Q: An aspartate sits in a loop at the rim of a largely hydrophobic patch. What protein is it part of?

A: A response regulator transcription factor from Bacillaceae, possibly just one domain of it. The patch spans a helix and the neighbouring strands, and a 70-residue minibinder lays two helices against it. Nothing here is measured in a lab: structures and outcomes alike are computed.

Q: These are the sequences I have.

Target: MNEGKRILIVEDDQEIGRLLSVILTKSGMVSVLAYSGTEGLLQLQNNTYDLIILDLMLPGVSGEELINHVRKESYIPIIVISAKIDIEDKVQVLKMGADDYITKPFNQEEVVG

Starting binder: MRRRRRRRRRDEEEEAREELKEFLMELLKAVLRVMKRRNFPEFGGFKEVIEERLDDVVEELVEEFFRERR

Backbone model:
């Protein structure tokens, strides 16, 4: 368990999640991907992690609910990534126990038909 | 069924690449900062990767990733 840090990534965008996983691996860490908040909770129940990187806008369990769940039992560092840039959202997330908040400036993808 | 508009926006794709690079760089810096604040020991030279090789690693990764997606 001490060879490298194990990072849980909760992000429903598979392209972004895979990029995060690869770059963390190149930095000497091990990462696990969860594609929804519900899957993130399952991963937290199945393993221990040294850091959680999560998106606020997740299908199923929201990122905010996930933070609350983690903070009831653990002080694992949490870095939030989100396309939301409202100061109120950032302040609320940090008050809930996140350690950092990073804006995803490219998360505007959407062309839905 | 509407087909994806995959042809246009060379400028938009280049901006997306740059924004992704910035995001990955900011993310790794945040990870390093959080790990230092939590007294995690440095290992494997990851600090050097983040501070000295980050641009190269991120740029190569982003270029390869977008190439694979095409």
């Amino acid at each position: 368990m001490n060879e490298g840090k194990r990072i849980l990534i909760v992000e429903d965008d598979q392209e972004i999640g895979r990029l995060l996983s690869v770059i963390l691996t190149k930095s000497g860490m091990v990462s696990v991907l969860a594609y929804s908040g519900t899957e993130g909770l399952l991963q937290l129940q199945n393993n221990t992690y040294d850091l959680i990187i999560l998106d606020l806008m997740l299908p199923g369990v929201s990122g905010e609910e996930l933070i609350n769940h983690v903070r009831k039992e653990s002080y694992i560092p949490i870095i939030v990534i989100s396309a939301k840039i409202d100061i109120e959202d950032k302040v609320q997330v940090l008050k809930m126990g996140a350690d950092d908040y990073i804006t995803k400036p490219f998360n505007q993808e959407e062309v839905v038909g | 069924m509407r087909r994806r508009r995959r042809r246009r926006r060379r400028d938009e794709e280049e901006e997306a690449r740059e924004e992704l690079k910035e995001f990955l760089m900011e993310l790794l810096k945040a990870v390093l900062r959080v790990m230092k604040r939590r007294n995690f020991p440095e290992f494997g030279g990851f600090k050097e990767v983040i501070e000295e090789r980050l641009d190269d690693v991120v740029e190569e990764l982003v270029e390869e990733f977008f190439r694979e997606r095409r």

Could the binder mutation L28M weaken the interaction with the target?

A: Unlikely; it is predicted to strengthen it. Leu28, in the binder's first helix, rests against target Ile23, and methionine reaches target Leu24 as well. Its flexible, unbranched chain may fit this hydrophobic surface more comfortably, although a few contacts fade elsewhere. L28M is carried forward.

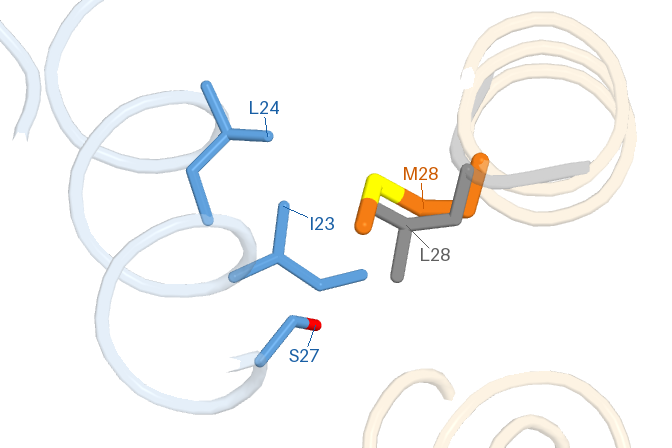
L28M beside target Ile23, Leu24 and Ser27, with the old side chain gray, the new one orange and the target's residues blue. These views use one predicted model apiece and draw its polar contacts as dashes; the text goes by what most predictions agree on, which may be fewer bonds.

Q: Compare the R37K/E68K variant with the best design so far: which should bind more tightly?

A: Neither; they look equivalent in the prediction. Binder Arg37 only grazes target Asp99, while binder Glu68 forms a salt bridge with target Arg18. Neither lysine keeps a steady contact, which suggests that bridge contributes little. The mutations are dropped.

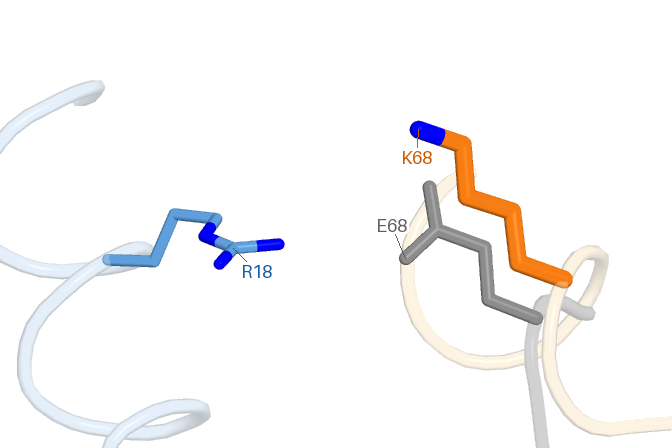
E68K near target Arg18.

Q: Is V58F/L61F an improvement or a regression?

A: A predicted regression, so it is left behind. In the second helix, binder Leu61 lies against target Val22 and Ile23, whereas phenylalanine meets Leu19 instead. Position 58 loses its faint contact with Ile23. The rings may be too bulky to sit against this target helix, but either mutation could be responsible.

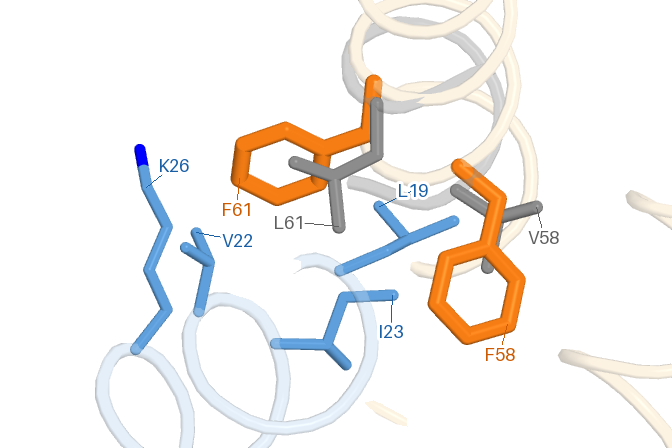
L61F and V58F with target Leu19, Val22, Ile23 and Lys26.

Q: Could E15D/L20I loosen the binder's hold?

A: Unlikely; predicted binding stays similar, and the pair is not kept. Binder position 15 has no steady contact with either acid. Binder Leu20 touches target Leu19, and isoleucine touches target Pro105 instead, perhaps trading one hydrophobic contact for a comparable one.

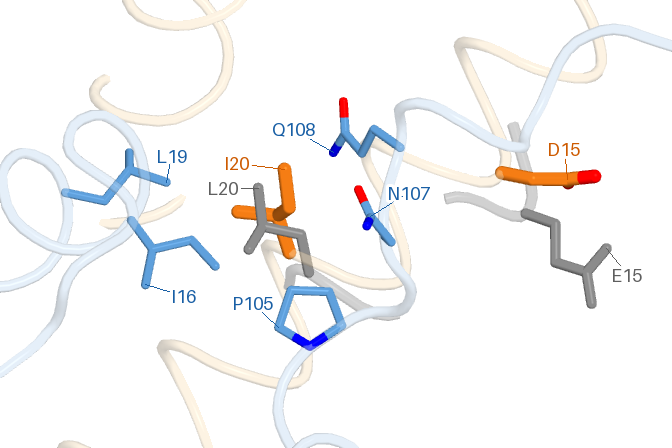
L20I and E15D with target Ile16, Leu19 and Pro105.

Q: Which should bind more tightly, R7E/R69Q or the best design so far?

A: Neither has a predicted edge, so nothing changes. Binder position 7 makes no lasting contact with either charge. Near the binder's end, Arg69 brushes target Glu15, and glutamine hydrogen-bonds to it, with no apparent benefit.

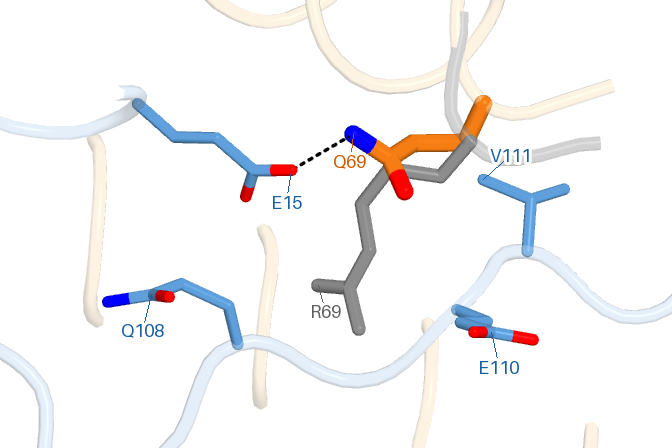
R69Q with target Glu15, Gln108, Glu110 and Val111.

Q: Does L27E count as an improvement or a regression?

A: A regression in predicted binding, and it is discarded. Binder Leu27 nestles against Leu20 on the target's helix and Ile53 on a strand. Glutamate keeps only the Leu20 contact. Burying a carboxylate among hydrocarbon side chains costs it its water, which probably explains the loss.

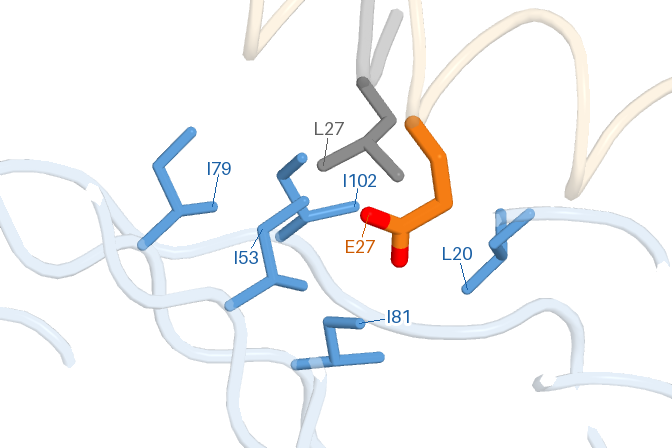
L27E among target Leu20, Ile53, Ile79, Ile81 and Ile102.

Q: Could V34T/V49F weaken the interaction?

A: Unlikely; the prediction is much stronger binding. Binder Val49, in the second helix, touches only target Ser27, while phenylalanine spreads across Ile23, Lys26 and Ser27. At binder position 34, threonine keeps valine's contacts with target Pro77 and Asp99 and exchanges Ile79 for Leu51. The ring plausibly covers more of the target helix, and the hydroxyl may suit the polar rim by Asp99, but the credit cannot be divided. Both join L28M in the best design so far.

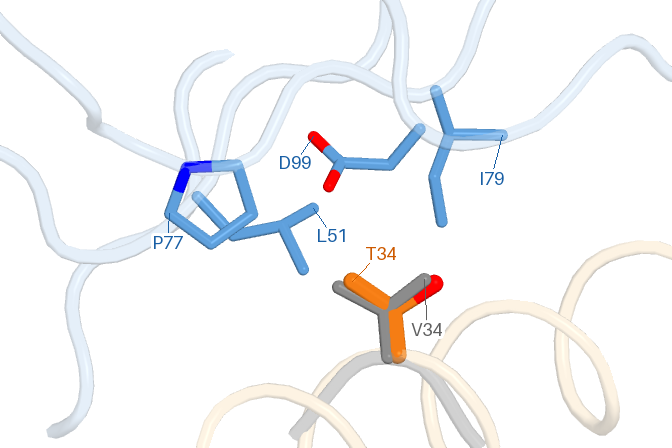
V34T with target Leu51, Pro77, Ile79 and Asp99.

Q: Set E68R against the best design so far: which should bind more tightly?

A: They are predicted to be about level, so Glu68 stays. In this design it has no steady partner. Arginine puts a positive charge near target Arg18, but a flexible side chain at the edge can presumably avoid much of the repulsion.

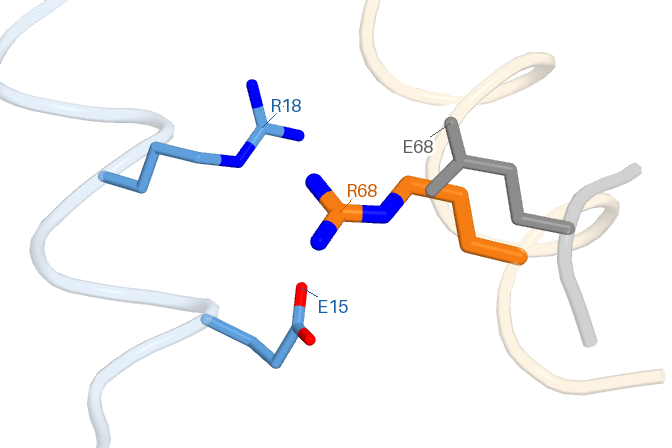
E68R near target Glu15 and Arg18.

Q: Is E19M/E42N a step forward or back?

A: Neither; it is predicted to perform on par and is not adopted. Binder Glu19 skims target Pro105 and Phe106, and methionine settles against Pro105. In the binder's loop, Glu42 lightly touches the target's Met1, Asn2, Glu3 and Lys5, while asparagine brushes only Met1 and Asn2. Both positions seem peripheral.

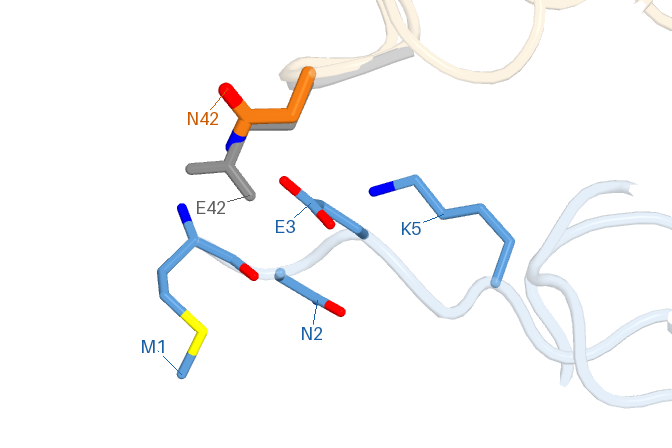
E42N with target Met1, Asn2, Glu3 and Lys5.

Q: Could A16V/F49L weaken binding?

A: Yes, the predicted loss is large, and the variant is dropped. Binder position 16 has no steady contact before or after. Leucine at 49 loses the ring's contact with target Ile23 and hardly reaches Lys26 and Ser27. That makes the missing ring the likelier cause, though A16V cannot be excluded.

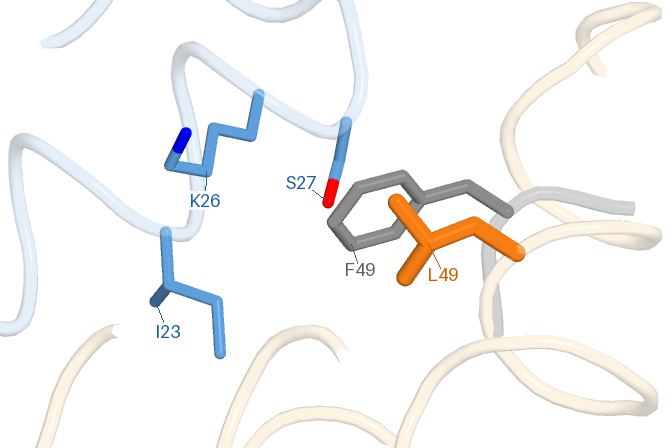
F49L with target Ile23, Lys26 and Ser27.

Q: Between T34I and the best design so far, which should bind more tightly?

A: The best design so far, by the prediction, so Thr34 remains. Isoleucine keeps threonine's contacts with target Leu51, Pro77 and Asp99 and adds Ile79. However, binder Leu24 comes away from target Leu19 and Ile23, and binder Leu27 trades target Ile81 for Ile79. The larger, nonpolar side chain may suit the rim less well and nudge the helix, so an added contact need not help.

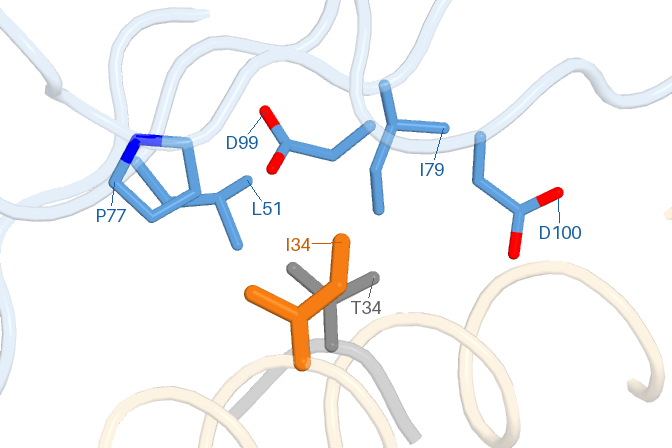
T34I with target Leu51, Pro77, Ile79, Asp99 and Asp100.

Q: Is V58A an improvement or a regression?

A: Neither; predicted binding is comparable, and valine is retained. Both side chains only graze target Ile23, so this binder position appears to supply little of the packing.

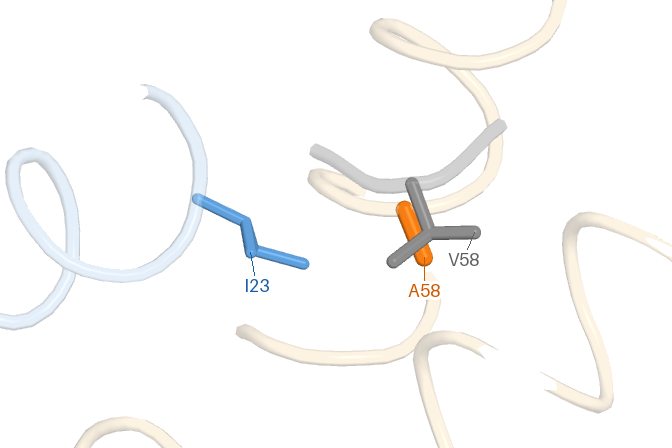
V58A beside target Ile23.

Q: Could M28I weaken the interaction?

A: Yes, it likely does in the prediction, so Met28 stays. Isoleucine touches the same target residues, Ile23 and Leu24, so the local contacts do not explain the difference. Farther off, binder Pro41 loses a backbone hydrogen bond to target Lys5. Since methionine also outperforms leucine here, an unbranched chain may simply fit best.

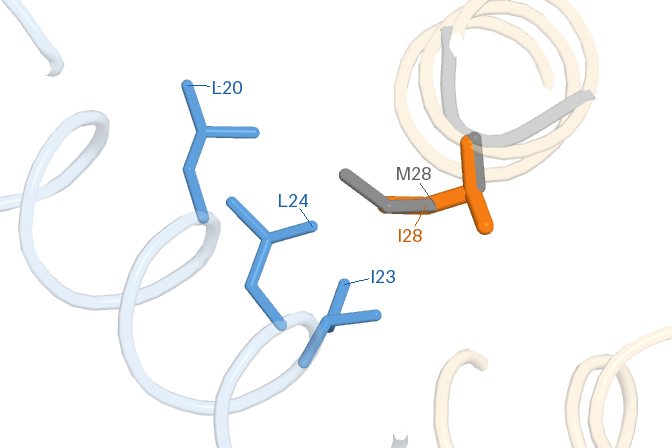
M28I with target Leu20, Ile23 and Leu24.

Q: Compare R69N with the best design so far: which is expected to hold tighter?

A: Neither; the two are predicted to bind alike, and the mutation is not kept. Binder Arg69 now has a salt bridge to target Glu15, which the shorter asparagine gives up. Exposed ion pairs compete with water and often add little, as seems to be the case here.

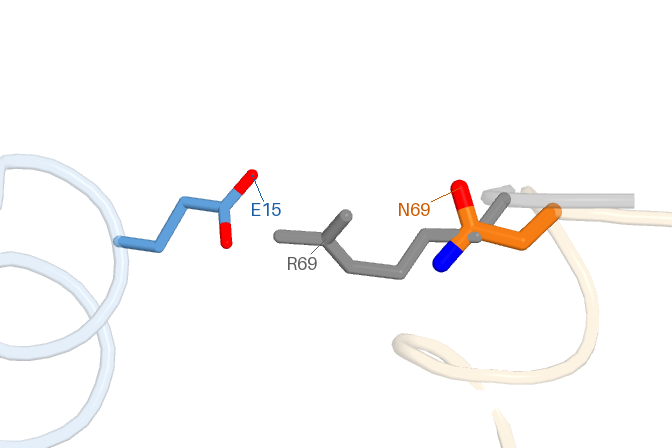
R69N near target Glu15.

Q: Does E19T mark a gain or a setback?

A: Neither; the computed outcome is on par, so binder Glu19 stays. Threonine replaces its glancing contacts with target Pro105 and Phe106 by firmer packing against Pro105. Methionine does much the same, suggesting this position accepts varied chemistry.

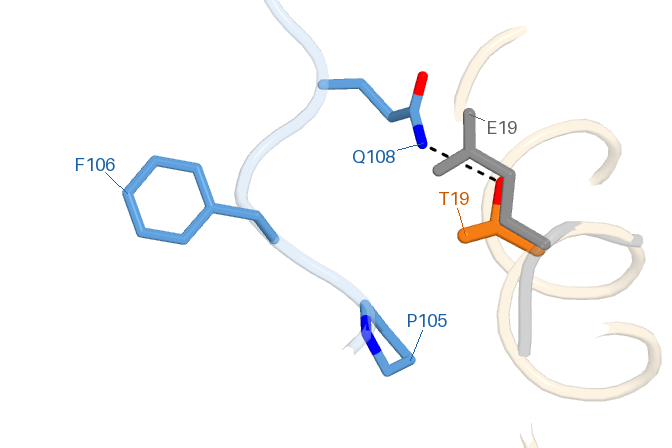
E19T with target Pro105, Phe106 and Gln108.

Q: Could F40R/F49A weaken the binder's grip?

A: Yes, predicted binding falls sharply, and both are discarded. Phe40, in the binder's loop, lies against target Lys5, Asp50 and Pro77, and arginine makes no steady contact, despite the nearby acid. Alanine at 49 loses target Ile23, Lys26 and Ser27. Two broad aromatic surfaces disappear together, so their shares are unknown, although the result agrees with the earlier variant lacking Phe49.

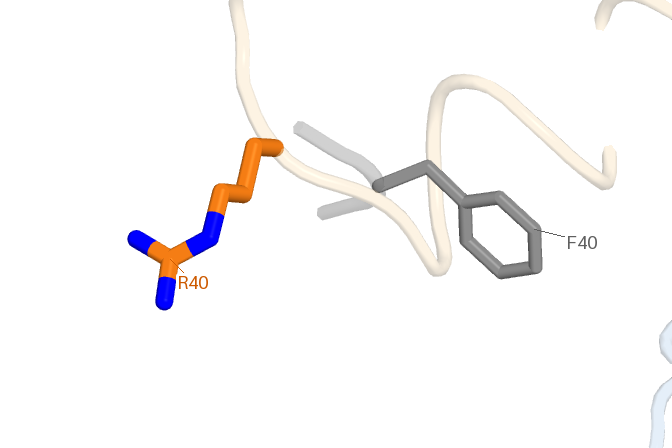
F40R, with the old binder laid onto the new pose and no target residue close enough to be drawn.

Q: Which should bind more tightly, R69H or the best design so far?

A: They come out equivalent in the prediction, and binder Arg69 stays. Histidine loses the salt bridge to target Glu15 and finds no other steady partner, reinforcing the impression that this bridge is dispensable.

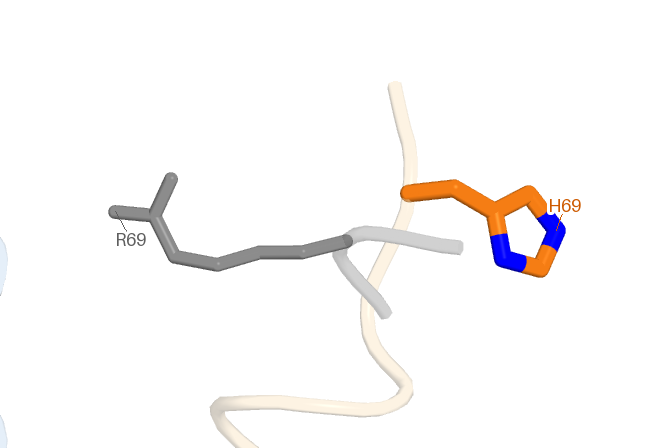
R69H, with the old binder laid onto the new pose and no target residue near enough to be shown.

Q: Is M35G an improvement or a regression?

A: A large predicted regression, so it is not kept. Binder Met35, late in the first helix, rests on target Met29. Glycine loses that contact and the binder shifts: its Phe23 leaves target Ile81 and its Leu27 leaves target Leu20, while new contacts form with target Phe106. Glycine offers no side chain and tends to destabilize helices, and either effect could unseat the binder.

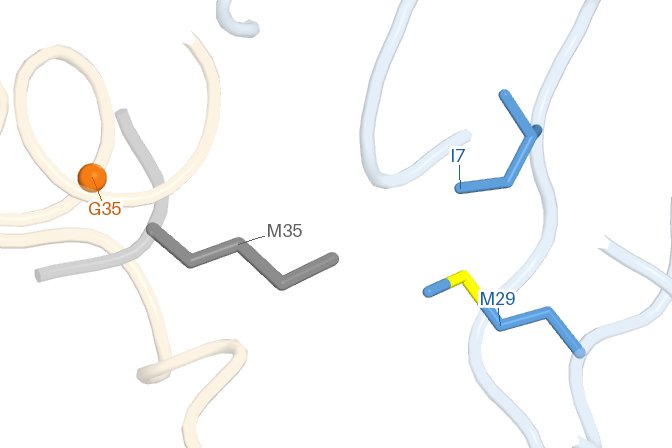
M35G with target Ile7 and Met29.

Q: Which design is best overall?

A: The one carrying L28M/V34T/V49F, which is predicted to bind far better than the starting design.

Its sequence: MRRRRRRRRRDEEEEAREELKEFLMELMKAVLRTMKRRNFPEFGGFKEFIEERLDDVVEELVEEFFRERR

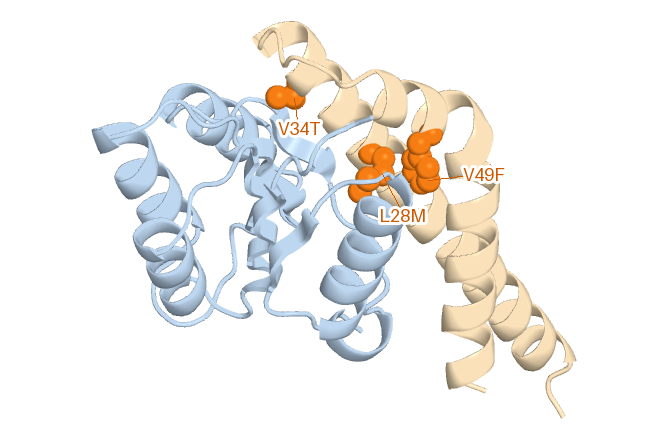
The whole final complex, with the target pale blue, the binder pale orange and the side chains that differ from the start as orange spheres.

Q: What does this target want from a binder?

A: The predictions favor a hydrophobic stripe along the binder's first helix: leucine at 27 against target Leu20, Ile53, Ile81 and Ile102, flexible methionine at 28 against Ile23 and Leu24, and methionine at 35 against Met29. At 34, near target Asp99, they prefer threonine to isoleucine. Binder Phe23 and Val31 add packing, and Arg33 and Arg38 pair with target Asp100 and Asp99, though none of these four is varied.

They also favor an aromatic ring at binder position 49, across target Ile23, Lys26 and Ser27, and keeping Phe40 and Leu61, although that evidence comes from paired mutations. Binder positions 19, 68 and 69 look tolerant, and adjusting their charges brings no predicted gain. The changes to avoid are a charge at 27, a branched chain at 28, glycine at 35, a small side chain at 49, and phenylalanines at 58 and 61 together.